Student: The starting design is a nanobody against a steroid-binding protein from Kickxellaceae, possibly a single domain of it.

Target: MSSQKFTLRELQNYTGERKGERILLGLNGKVYDVSTGASFYGPGNGYSVFAGRDSTVGLARGSLLRSEMPGPGDAPTTMDRLSETEQKAALSWETRLKQKYPVVGVLVKESPEKEDQEEDQDEEPESS

Starting nanobody: EVQLVESGGGVVQPGGSLRLSCAASGFNLHFYMMSWVRQAPGKGPEWVSSIMGPVDYEMYADSVKGRFTISRDNSKNTLYLQMNSLRPEDTALYYCAKDRRRRGVIERSSQGTLVTVSS

Here is the predicted structure of the unmutated complex.
């Protein structure tokens, strides 16, 4: 009940680049608050490419290439899109993240209707 | 003062082994993806291996899989490359680096250590 839902567009705002903003990271459909890991994930640091992103493919492949991660508006990566070896790597990363960082939400697919919101959506966040 | 100092190179016969070390100072290598790159005479740089923490996820070029092992000792701030079953085509200058963007696009900031495999 306390889990917040994040689209990839919303997630990208949580890179730690803005004062006071958390550093969030997506993996295997979950969102982790990695703010205490800023030495890894903070701006300019070794794994900062994963901050504000669905890192599933990047961590599963050991890749820092931004082009291998889904962009805003894309669906989160599901494990069935990974090879067996990549799935094992992603699960190993998940085990380590759960030991160090709280899960603060889940990744969700962006609704395909900017046009379908004819009435004022609640206090929904703005575009990224 | 970020510094990477490689050592452990030398001359070895085919089939031999060497262990390379890369001592880091001025930063904690634990927080970065670290890579080994080699450059043979007259050729461009070739990515060899990377290690990605904190789970120490190891990656290797196809040409070295099964023969080379990357590792690190965080207490000594040192990266290693164990090279077994060496071949003449492994002859190259080897250097380590922080891998920030993509494999094979790495700023060389060190002198490296020379490995010569000759019969």
């Amino acid at each position: 009940m306390s889990s917040q839902k994040f689209t990839l567009r919303e997630l990208q705002n949580y890179t730690g680049e803005r004062k006071g903003e958390r550093i969030l990271l997506g993996l295997n459909g979950k969102v982790y608050d990695v703010s205490t890991g800023a030495s890894f994930y903070g701006p300019g640091n070794g794994y900062s490419v994963f901050a504000g992103r669905d890192s599933t493919v990047g961590l599963a492949r050991g890749s820092l290439l931004r082009s291998e991660m889904p962009g805003p508006g894309d669906a989160p990566t599901t494990m069935d899109r990974l090879s067996e070896t990549e799935q094992k790597a992603a699960l190993s990363w998940e085990t380590r993240l759960k030991q160090k960082y709280p899960v603060v939400g889940v990744l969700v697919k962006e609704s395909p209707e900017k046009e379908d919101q004819e009435e004022d959506q609640d206090e929904e966040p703005e575009s990224s | 003062e970020v510094q990477l100092v490689e050592s452990g190179g030398g001359v070895v016969q085919p089939g031999g082994s060497l262990r390379l070390s890369c001592a880091a100072s001025g930063f904690n290598l634990h927080f970065y993806m670290m890579s080994w790159v080699r450059q043979a005479p007259g050729k461009g740089p070739e990515w060899v291996s990377s290690i990605m923490g904190p789970v120490d996820y190891e990656m290797y070029a196809d040409s070295v899989k099964g023969r080379f092992t990357i590792s690190r000792d965080n207490s000594k701030n040192t990266l290693y490359l164990q090279m077994n079953s060496l071949r003449p085509e492994d002859t190259a200058l080897y250097y380590c680096a922080k891998d920030r963007r993509r494999r094979g696009v790495i700023e060389r900031s060190s002198q490296g250590t020379l490995v010569t495999v000759s019969s």

How does it sit?

Tutor: The structures and effects here are all computed from predicted interfaces, not measured. Numbering runs sequentially along each chain, without an antibody scheme.

The binder's His30 and Phe31 rest on target Phe40, with Phe31 also meeting target Ser39. Binder Tyr32 lies against the target's loop residues Asn45 and Gly46, and binder Met33 against its Leu64. Binder Met52 nestles among target Tyr47, Phe50, Gly62, Leu64 and Trp93, while the backbone of binder Gly53 hydrogen-bonds to that Tyr47. The binder's Pro54, Val55 and Tyr57 lean mostly on target helices, and its Met59 touches target Gly62.

Student: Could you tell me whether the M52E mutant is predicted to bind more tightly or more loosely than the start?

Tutor: Far more loosely. Methionine lies among three target aromatic rings, and with glutamate no reliable pose emerges. Burying a negative charge in such oily surroundings is probably costly.

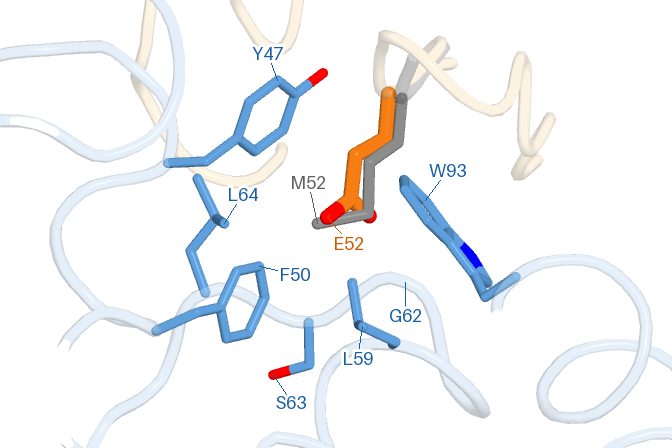
M52E laid onto the earlier pose, with the old side chain gray, the new one orange, and target residues including Tyr47, Phe50 and Trp93 blue. Only one of the repeated predictions is pictured each time, with dashes for its possible hydrogen bonds; the text counts only contacts that most of the models share.

Student: What happens to affinity when M52H is introduced?

Tutor: Predicted affinity falls. Histidine hydrogen-bonds to target Tyr47 and still touches Trp93, but loses the target's Phe50, Gly62 and Leu64. The pose shifts, and binder Pro54 gains a backbone hydrogen bond to target Lys100. The new bonds apparently cannot replace methionine's flexible, nonpolar fit.

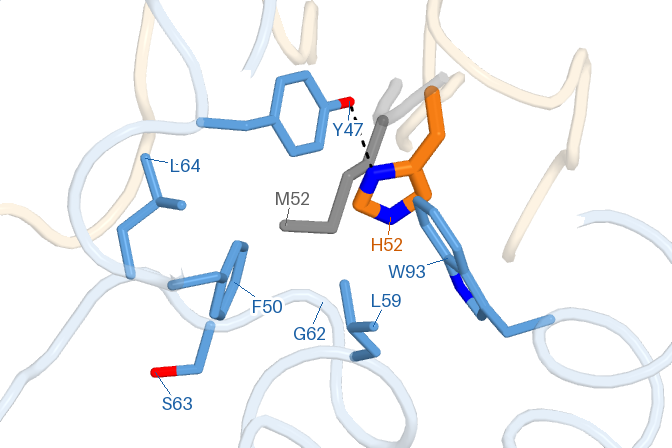
M52H among target residues including Tyr47, Phe50 and Trp93.

Student: Is M33A good or bad news for binding?

Tutor: Bad news: predicted binding suffers. Methionine reaches target Leu64, and alanine is probably too short to do so, though this mutant cannot be placed with confidence.

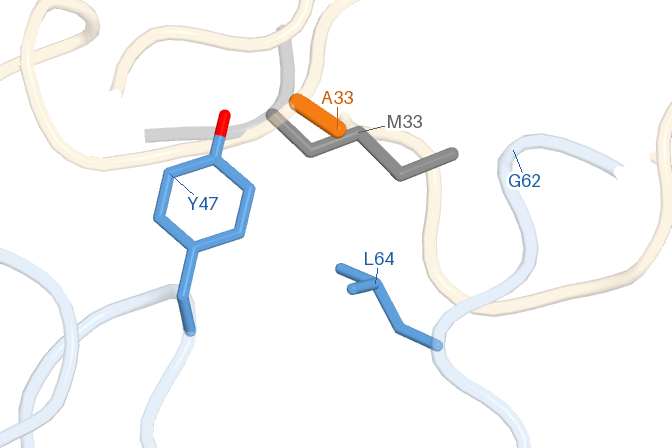
M33A with target Tyr47, Gly62 and Leu64.

Student: Is the F31M mutant predicted to bind more strongly?

Tutor: No, far more weakly, and its pose is uncertain. The original ring lies against target Ser39 and Phe40, and a flexible chain may be a poor substitute for that flat aromatic face.

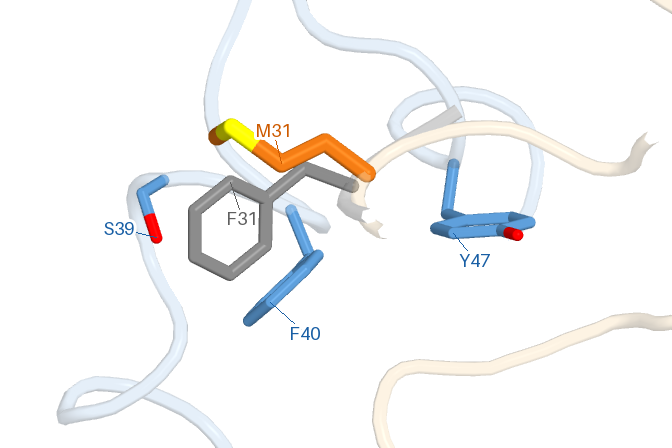
F31M with target Ser39, Phe40 and Tyr47.

Student: Does M59L make binding tighter or looser?

Tutor: Tighter, by prediction, so this becomes the best design so far. Leucine touches target Gly62 just as methionine does. Elsewhere, binder Met33 gains a backbone hydrogen bond to target Tyr47, and binder Pro54 reaches target Arg96. The more compact side chain may let the binder settle more snugly.

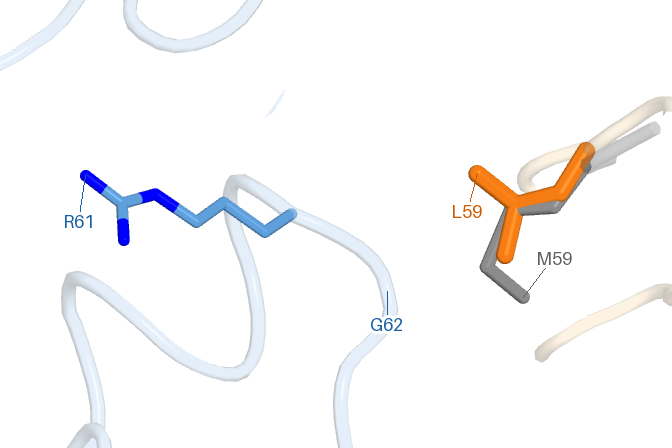
M59L with target Arg61 and Gly62.

Student: With M59L carried forward, what does F31L do to affinity?

Tutor: Computed affinity drops. Leucine still meets target Ser39 and Phe40, so the contacts alone don't explain it. An aromatic ring may simply match that phenylalanine better.

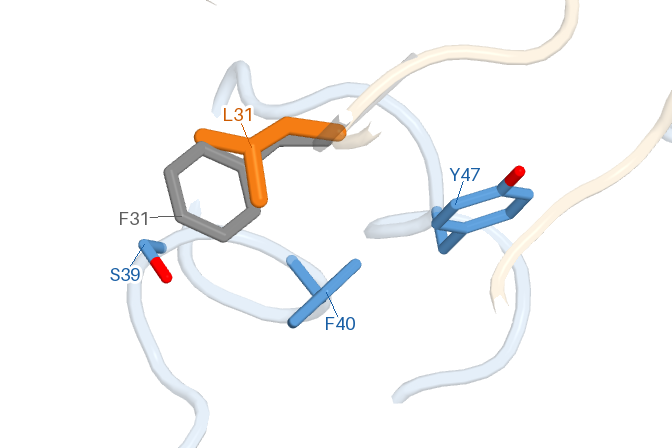
F31L with target Ser39, Phe40 and Tyr47.

Student: What's the news on P54Y?

Tutor: Predicted binding suffers badly. Proline fits against target Phe40, Trp93 and Arg96, whereas the mutant has no dependable pose. Tyrosine may be too large, and it also removes proline's restraint on the binder loop.

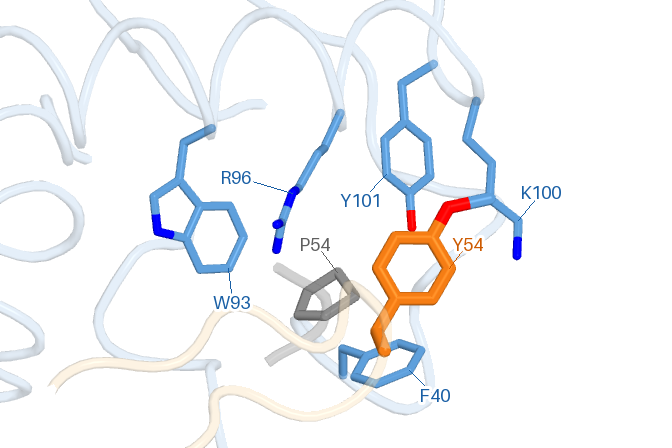
P54Y with target residues including Phe40, Trp93 and Arg96.

Student: Is H30F expected to strengthen binding?

Tutor: No, it is expected to weaken it greatly. Histidine touches target Phe40, but with phenylalanine the binder's placement is unresolved. Histidine's polarity or smaller ring may matter, though that contact doesn't reveal why.

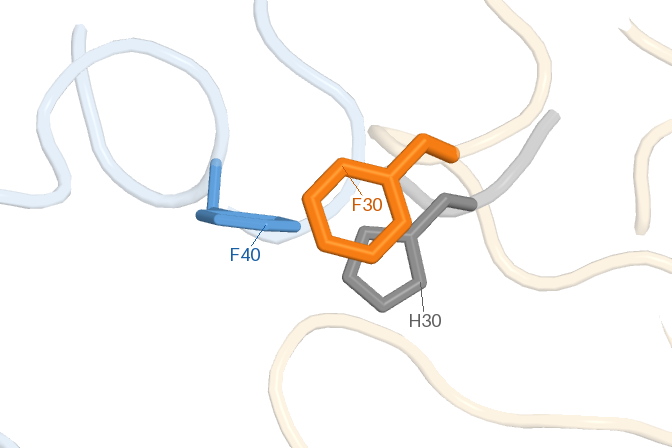
H30F with target Phe40.

Student: Would D99L bind more tightly or more loosely than the best design so far?

Tutor: More loosely, in the model. Both aspartate and leucine only graze target Leu64, but binder Met33 loses its backbone hydrogen bond to target Tyr47. That suggests an indirect effect on the binder's loops.

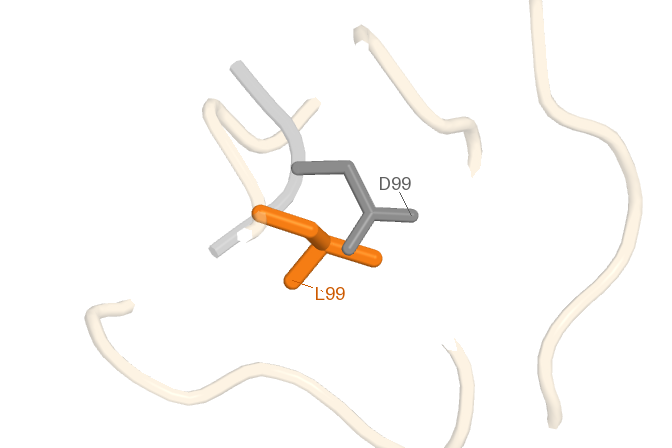
D99L, with no target residue near enough to be drawn.

Student: How does affinity respond to M52I?

Tutor: Predicted affinity falls steeply, and no trustworthy pose replaces methionine's fit against target Tyr47, Phe50, Gly62 and Trp93. Isoleucine is nonpolar too, but is shorter and branches near the backbone, so shape and reach probably count.

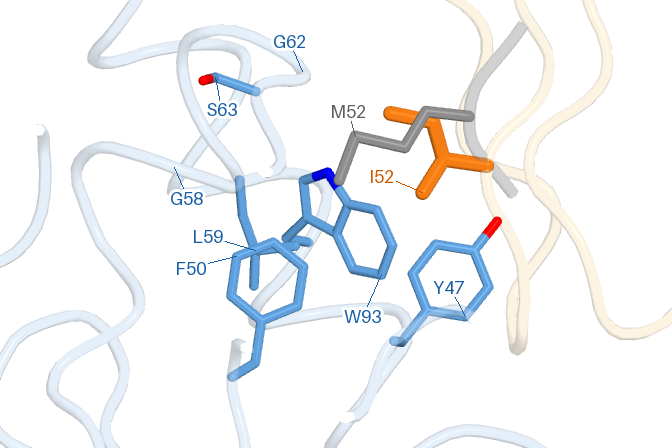
M52I among target residues including Tyr47, Phe50, Gly62 and Trp93.

Student: Is F31R good news or bad?

Tutor: Very bad for predicted binding, with no convincing pose. Arginine puts a flexible, charged chain where the ring meets target Ser39 and Phe40. Like methionine and leucine, it lacks the aromatic ring this patch seems to prefer.

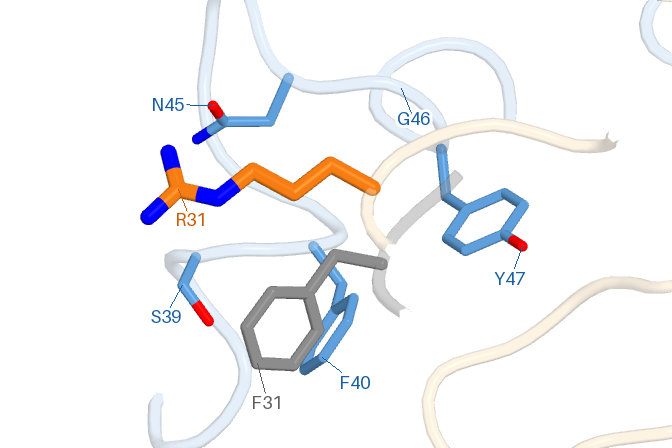
F31R with target residues including Ser39, Phe40 and Asn45.

Student: Is the V55I mutant predicted to bind more strongly?

Tutor: Yes, it appears to, and the swap joins M59L in the best design so far. Isoleucine keeps valine's contacts with target Trp93 and Arg96 and reaches Ser92 on the same helix. Binder Met33 also comes to rest on target Tyr47. The extra carbon plausibly fills spare room along the helix.

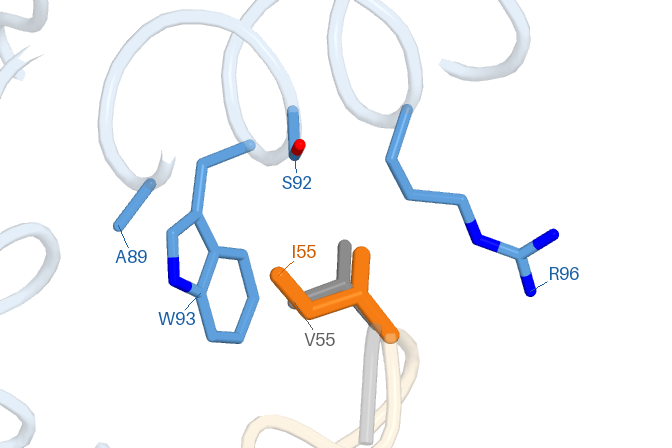
V55I with target Ala89, Ser92, Trp93 and Arg96.

Student: On that background, is M33Y tighter or looser?

Tutor: Much looser, by prediction. Methionine here touches target Tyr47 and Leu64, and its backbone hydrogen-bonds to the former. The mutant cannot be positioned reliably, perhaps because a rigid ring crowds the site. Taken with alanine, this suggests a need for length without bulk.

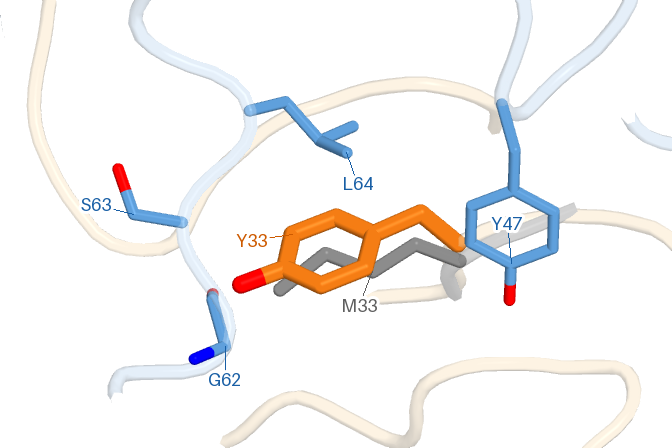
M33Y laid onto the earlier pose, with target Tyr47, Gly62, Ser63 and Leu64.

Student: What happens to affinity with G53V?

Tutor: Predicted affinity rises, and the swap is kept. Valine retains glycine's backbone hydrogen bond to target Tyr47 and adds no new contact. Meanwhile binder His30 leaves target Phe40, and binder Met33 loses both its packing and its hydrogen bond with target Tyr47. The contacts don't explain the gain, although valine might stiffen the loop in a useful shape.

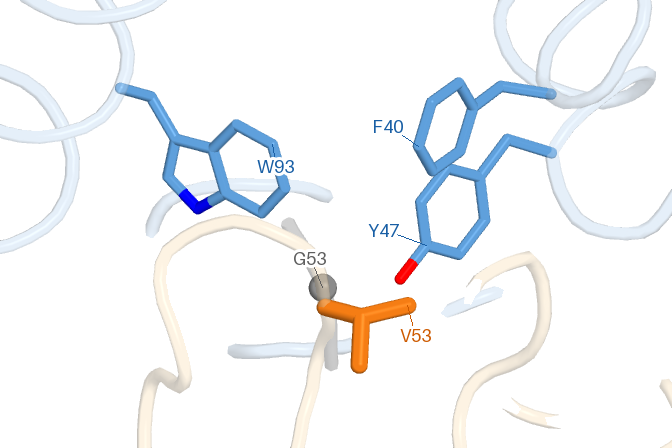
G53V with target Phe40, Tyr47 and Trp93.

Student: And is Y32E good or bad news?

Tutor: Bad: computed binding suffers greatly, so the swap is dropped. Tyrosine lies against target Gly46, while glutamate leaves the pose in doubt. A broad ring probably covers the exposed backbone at a glycine better than a charged group can.

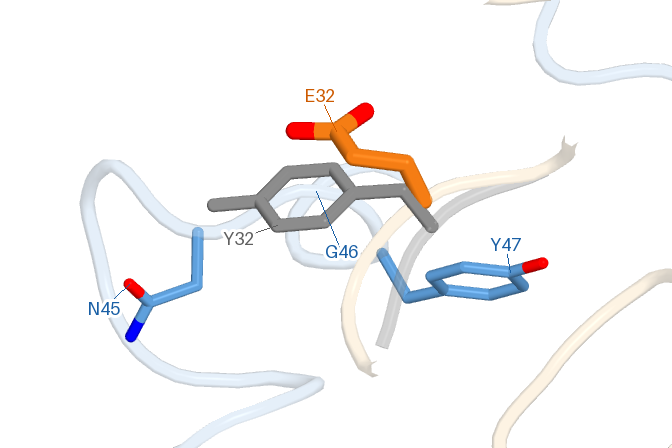
Y32E with target Asn45, Gly46 and Tyr47.

Student: Which design comes out best overall?

Tutor: G53V+V55I+M59L, which is predicted to bind far better than the start. Confidence in its modelled interface is moderate.

Its sequence: EVQLVESGGGVVQPGGSLRLSCAASGFNLHFYMMSWVRQAPGKGPEWVSSIMVPIDYELYADSVKGRFTISRDNSKNTLYLQMNSLRPEDTALYYCAKDRRRRGVIERSSQGTLVTVSS

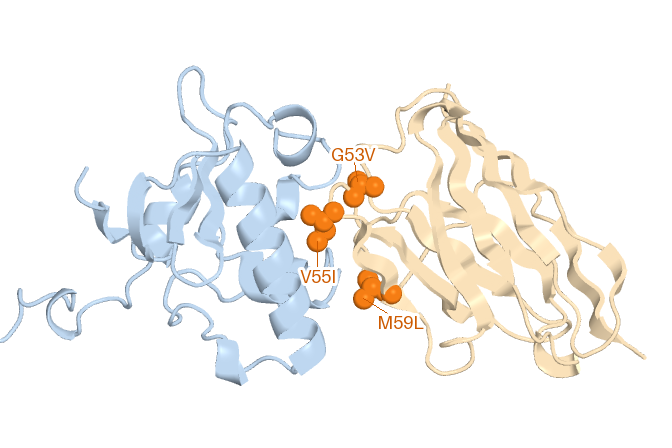
The whole final complex, with the target pale blue, the binder pale orange and the side chains of G53V+V55I+M59L as orange spheres.

Student: So what does this target want from a binder?

Tutor: The predictions favor closely fitted, mostly nonpolar side chains. At the center, they favor an unbranched binder Met52 against target Tyr47, Phe50 and Trp93, with a compact binder Pro54 alongside. They favor aromatic rings at binder Phe31 and Tyr32, over target Phe40 and Gly46 respectively, and a slender binder Met33 reaching target Leu64.

Modest aliphatic swaps are favored nearby: binder Val53, whose backbone bonds to target Tyr47, binder Ile55 on the helix bearing target Trp93, and binder Leu59 at target Gly62. Binder Tyr57 hydrogen-bonds to the backbone of target Ala60, and binder Arg101 touches target Leu65, but no mutant tests either.

On the binder, the predictions argue against the charges tried at 31, 32 and 52, tyrosine at 33 or 54, alanine at 33, and histidine at 52. They also disfavor phenylalanine at 30, leucine or methionine at 31, isoleucine at 52 and leucine at 99, so being nonpolar appears to help only where the shape fits too.